# Designing an antibody Fv against ribosomal RNA large subunit methyltransferase H

The target is ribosomal RNA large subunit methyltransferase H from a Bacteroidales bacterium.

Target sequence: MNIVLLCMGKTQMPYLKEGIHDYEKRLKHYVRFARIELPDLKNTASTPIPSIKEKEGKQLLKQVKSGDHLILFDERGSTYTSKQMSFQIEQHLQKGTKRLVFAIGGAYGFSEEIKNRAQETWSLSSLTFPHQLVRLLCIEQIYRCFTIIKRENYHHE

Starting heavy and light chains, each numbered sequentially: VH: QVQLVQSGAEVKKPGASVKVSCRASGYDFGYSIFSWVRQAPGQGLEWMGWILPLFSIPDYSQKLQGRVTMTTDTSTNTVYMELRTLQSDDTAVYYCARAGDIFASDSDEDPMNVWGQGTTVTVSS VL: DVVMTQSPLSLPVTLGQPASISCRSSQSLVSSSGNTRLNWFQQGPGQSPRRLIYKASNRASGVPDRFSGSGSGTDFTLKISRVEAEDVGVYYCMQDLEMKMTFGGGTKVEIK

Structure prediction before any mutation:
């Protein structure tokens, strides 16, 4: 199974880049992982918010293949504990999902088009995090899920 | 039972530094977000910043950027706030508060619902 | 930075009567997911603050139902339907959009 973290916009803060690379390295020990950061849209100052969301959604969808299982990270998504989230990821491993794609939208959230394509929407927290910090949180949570799966398999000997 | 217990009152001279501790119990410390808020005598609440122990990532208010440092000690579940180059207008009660955690947990605890008892810092010549 | 403006600064009230406190933000507090990131806090005399309302209208655990919050975007109101003696203190609105926290200047509620 390949896991893809798909981000709308570039990570700019040095400490976030360092943290993200650290957790990517840890996660790649457990699973094939790639992070794709799409460029920010140009000339958005005069563009209505619904149009920004639509354009961002189309950019995100270009990276999503027809067979992908797409999960959106959004504050209004399903709330899971780390154990519940690890169970969901383990189900994908067991049923042979080829690509599991997690998407993080831009500042204005997701368009209806990408919401309709997604199979699921997950929430990390009820808190509103700085946008670029969410990327590090997502990778850490995915990594945490694999550590939980490994510990559970160890205890089942 | 969840608690935040702060260090005792301090008296400092202008130009000195102060380091206030906040010990957390009843939490998953690494995943908690801790905020520092101060209140000058007769004044309102002023947010100073927060820290997430898991990544050792702080974020400070723009006003205090460069004078404040927040750190953690995971072995004692303690958050520290250090304010340098103290002036008389830094005289305040300093509160720590749990701003929440980084997960959408099924906790009965609301974000910022738990505050420490406060630490009075007096800066006088 | 977001600026939070409260009114009135002082609110003398009669026991058993309603009270209303206004808060205005310099920008919208609606997150990308549509949640409004506005909180209300109460600080009694000599006490640490406690949260009353989160996400503009949700009462925190243990907060009496005489407290209610309303509003969206930039204009918010905290209402106390029937003021009790224990309600004295200073009330603060606070925004926490993107974890950057800004408090209003406070409204002192006191019994006439």

All structures and binding outcomes here are computed, and none has been tested experimentally.

## CDR-H2 and the target's helices

Does heavy F55I retain, exceed or fall short of the starting design's binding? It is predicted to fall short. Heavy F55 rests against target Y23, L136, L137 and E140, whereas the variant cannot be placed reliably. This largely hydrophobic patch probably suits a flat ring better than a smaller, branched side chain.

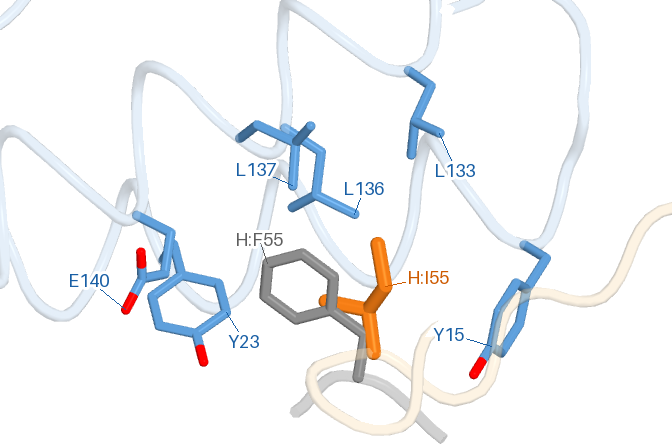
Heavy F55I beside target Y23, L136, L137 and E140, with the old side chain gray, the new one orange and target residues blue. These views use one predicted model apiece and draw its polar contacts as dashes; the text goes by what most predictions agree on, which may be fewer bonds.

Would heavy Y31Q + L52I + F55Y with light G34R hurt binding? Yes, it is predicted to hurt. Originally, heavy Y31 hydrogen-bonds to target R144, heavy L52 grazes target L137, and light G34's backbone bonds to target R76. F55Y brings a hydroxyl to the hydrophobic patch, but with no dependable model, no single substitution can be blamed.

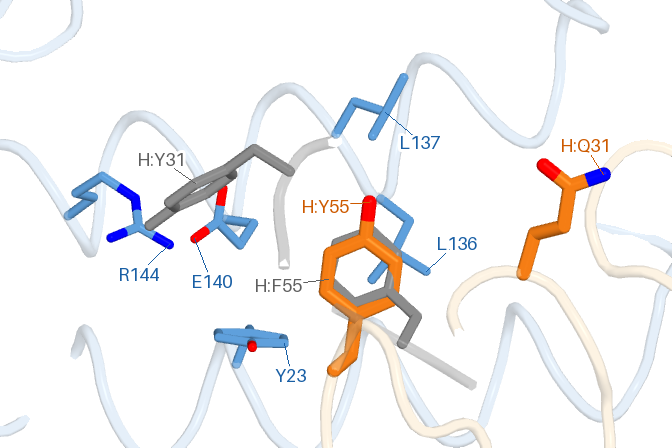
Heavy F55Y and Y31Q near target Y23, L136, L137, E140 and R144.

Does heavy L54F + F55Y + S105P with light R37S make the binder stick better? No, predicted binding worsens, and the pose is uncertain. Heavy L54 originally leans on target E140, and heavy S105 brushes target T79. Serine cannot reproduce light R37's salt bridge to target E75, one possible cost among several.

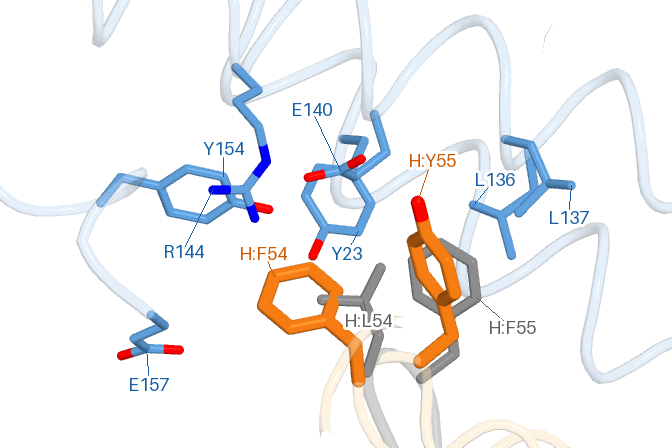
Heavy F55Y and L54F near target Y23, L136, L137 and E140.

## CDR-H3 and its neighbors

Is heavy L52I + I102R + F103Y with light D96N expected to keep, gain or lose binding? It is likely to lose binding. In the starting design, heavy I102 sits against target F129 and L137, heavy F103 meets target Q141, and light D96 skims target T128. Arginine's charge may suit I102's greasy surroundings poorly, though no trustworthy pose confirms this.

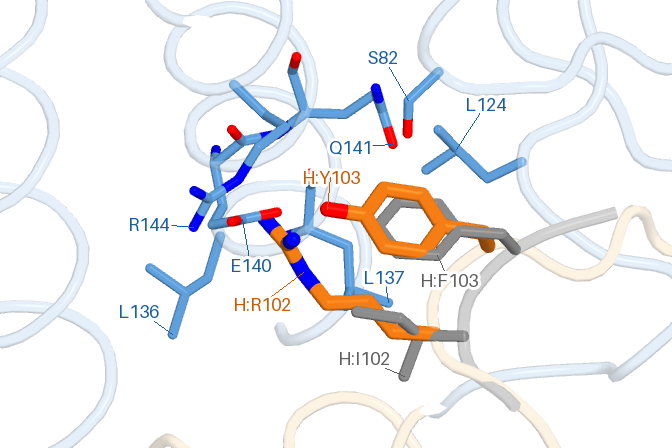
Heavy I102R and F103Y, laid onto the earlier design's pose, near target L124, L137 and Q141.

How does heavy Y31F + G100S with light N35Q + E98D compare with the starting design? Its predicted binding falls short. Y31F removes the hydroxyl from a residue bonded to target R144, and G100S adds bulk beside target L127. The light substitutions alter residues hydrogen-bonded to target E75 and T128. The variant's placement is too uncertain to identify a cause.

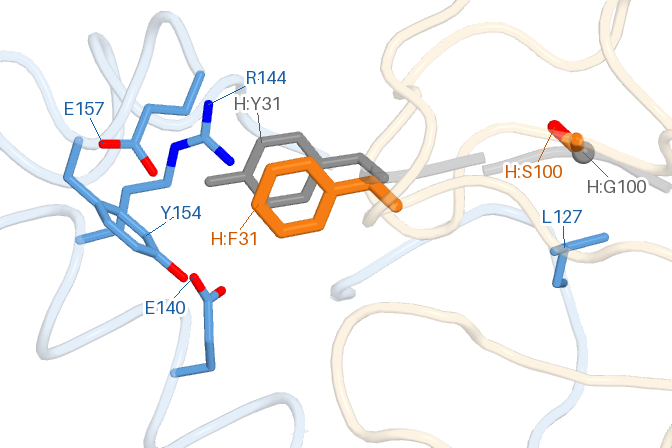
Heavy Y31F and G100S near target L127, E140 and R144.

Would heavy D101E hurt binding? No, it is predicted to help greatly, and becomes the best design so far. The longer side chain keeps its negative charge, and the backbone still hydrogen-bonds to target S125. Light N35 gains contact with target R76, but these contacts hardly explain so large a gain.

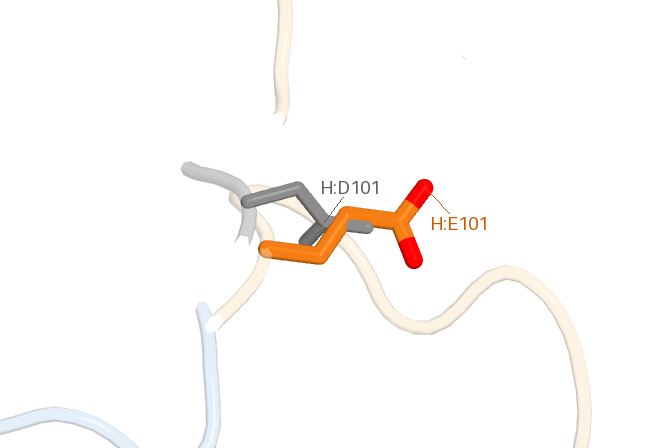
Heavy D101E, with no target residue close enough to be drawn.

## CDR-H1 and the surrounding loops

Does heavy Y31R with light N35Y improve the grip? Yes, predicted binding improves greatly, and both are carried forward. Heavy R31 trades tyrosine's hydrogen bonds with target E140 and R144 for one with target S82, despite lying near R144's like charge. Light Y35 covers target E75 and R76 without asparagine's hydrogen bonds, while light K55 gains a salt bridge to E75. Either substitution could be responsible.

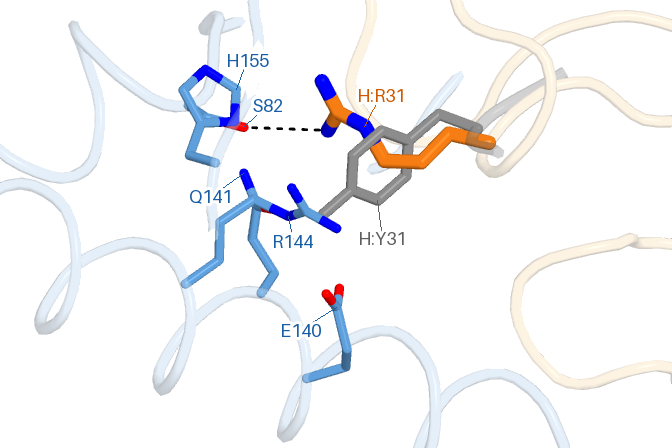
Heavy Y31R among target S82, E140, Q141 and R144.

Should heavy I57L + S105A keep, gain or lose binding? It is likely to keep it, and is not adopted. Heavy L57 adds target L133 to isoleucine's contact with target Y15. Heavy A105 meets target Y80 and bonds to target T79 through its backbone. Losing light K55's salt bridge may offset these additions.

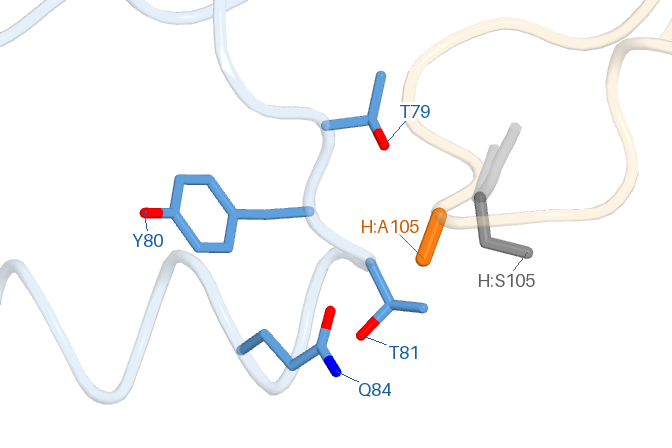
Heavy S105A beside target T79, Y80, T81 and Q84.

Does heavy I33V + I57L + S105A + D110S match, exceed or trail the best design so far? It exceeds it in predicted binding, and all these substitutions are kept. Heavy V33 retains contact with target L127 and F129, L57 again reaches target L133, and position 110 has no stable contact before or after. Heavy E109 now meets target S126, and light D96's backbone bonds to target T128. Since I57L + S105A was neutral, the gain presumably needs I33V, D110S or both.

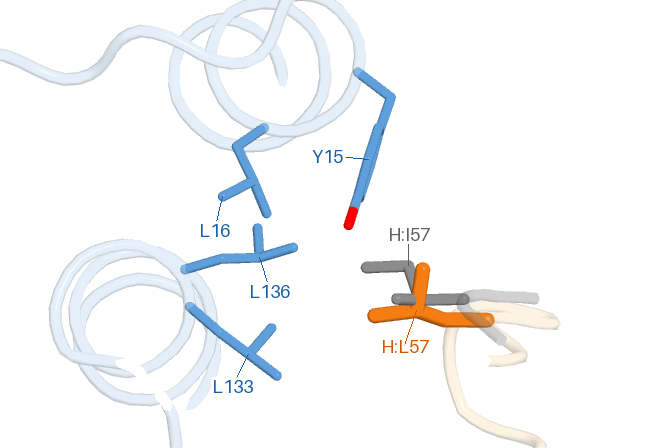
Heavy I57L near target Y15, L16, L133 and L136.

## CDR-L1 and the heavy loops

Would heavy I102L with light S33G weaken binding? No, little effect is predicted, and the best design so far stays. Leucine covers target F129 and L137 as isoleucine does, suggesting that either hydrophobic shape fits. Light G33 loses serine's hydrogen bond to target D74, but its backbone bonds to target E75 and R76.

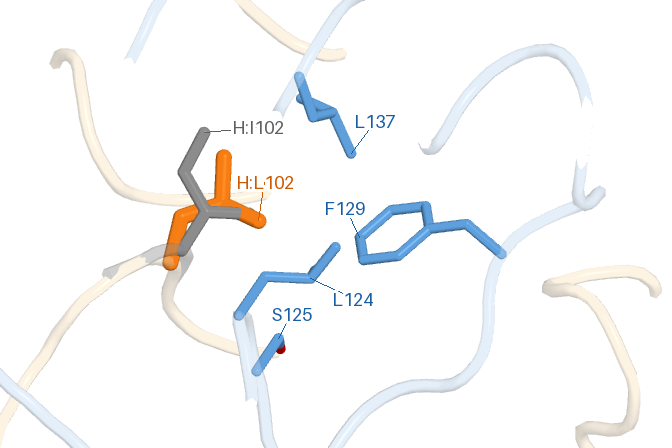
Heavy I102L beside target L124, S125, F129 and L137.

Does heavy Y27I with light S33R strengthen binding? No, it is predicted to be far worse. Heavy position 27 makes no lasting target contact either way. Light R33 turns the hydrogen bond with target D74 into a salt bridge, yet heavy W50 loses target L133 and light R37 stops resting on target T128. Arginine's bulk may shift the interface, or Y27 may support its own loop.

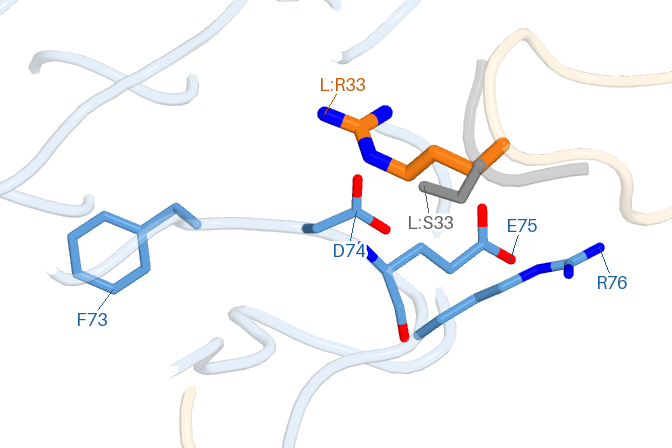
Light S33R beside target F73, D74, E75 and R76.

Is heavy R31N likely to keep, gain or lose binding? It is expected to lose binding. Asparagine escapes the like charge of target R144 but forfeits the bond to target S82 and holds no stable contact. Heavy F103 also loses its hold on target M85 and its backbone bond to target L124. Arginine's reach seems to outweigh the repulsion.

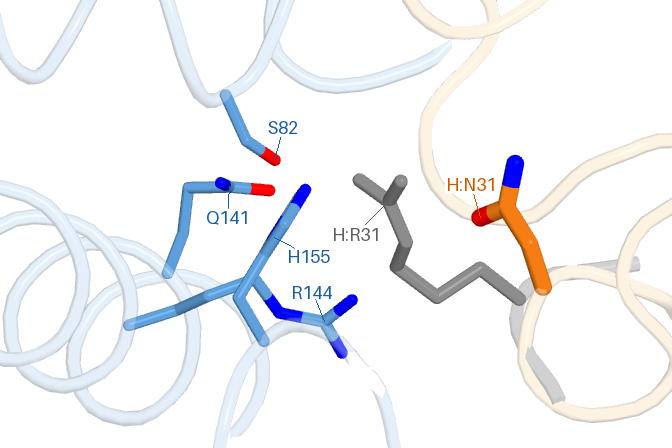
Heavy R31N near target S82, Q141, R144 and H155.

How does light G34W + R37T compare with the best design so far? It is predicted to fall short. Light W34 keeps the backbone bond to target R76, and its ring adds no contact. Light T37 still touches target T128 but lacks arginine's salt bridge to target E75 and bond to target S126's backbone. Those losses are a plausible cause, although neither substitution is tested alone.

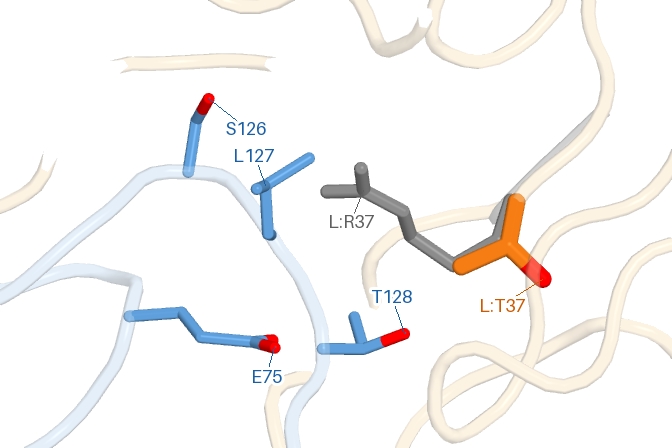
Light R37T near target E75, S126, L127 and T128.

Would heavy G100S + A104I hurt binding? Yes, the predicted loss is large. Heavy S100 presses more closely on target L127, while I104, like alanine, only grazes target T79 and Y80. Heavy E101 loses its bond to target S125, and heavy I102 leaves target L137. The added bulk may distort CDR-H3.

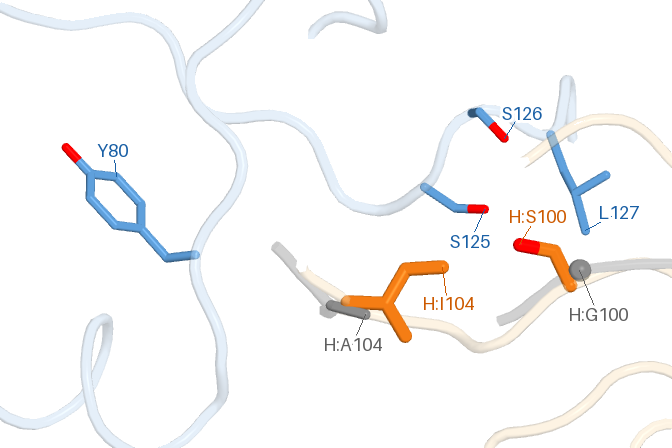
Heavy G100S and A104I near target Y80, S125, S126 and L127.

## What this target wants from a binder

The best design overall carries heavy Y31R + I33V + I57L + D101E + S105A + D110S with light N35Y. Its interface is modelled confidently, and its predicted binding is far better than the start's.

Final sequences: VH: QVQLVQSGAEVKKPGASVKVSCRASGYDFGRSVFSWVRQAPGQGLEWMGWILPLFSLPDYSQKLQGRVTMTTDTSTNTVYMELRTLQSDDTAVYYCARAGEIFAADSDESPMNVWGQGTTVTVSS VL: DVVMTQSPLSLPVTLGQPASISCRSSQSLVSSSGYTRLNWFQQGPGQSPRRLIYKASNRASGVPDRFSGSGSGTDFTLKISRVEAEDVGVYYCMQDLEMKMTFGGGTKVEIK

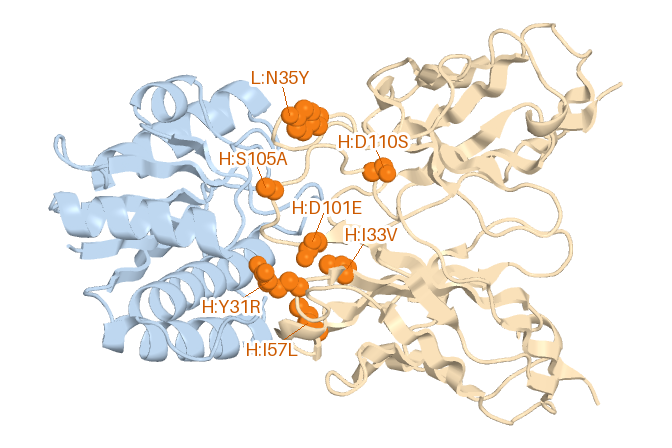
The final complex, with the target pale blue, the binder pale orange and side chains that differ from the start as orange spheres.

The predictions favor hydrophobic heavy-chain residues against the target's helices and F129: phenylalanine at 55 and 103, isoleucine or leucine at 57 and 102, and W50 on target L133. They also favor glutamate at heavy 101 and a long arginine at heavy 31, reaching target S82.

On the light chain, they favor a small residue at 33, tyrosine at 35 (tested only alongside heavy R31), and arginine at 37 facing target E75. Backbone hydrogen bonds from CDR-H3 to target L124 and S125, and from CDR-L3 to target T128, complete the modelled interface.

They argue against isoleucine at heavy 55 and asparagine at heavy 31. Less certainly, because these substitutions come in groups, they disfavor charge at heavy 102, losing light R37, and extra bulk at heavy 100 and 104 or light 33 and 34.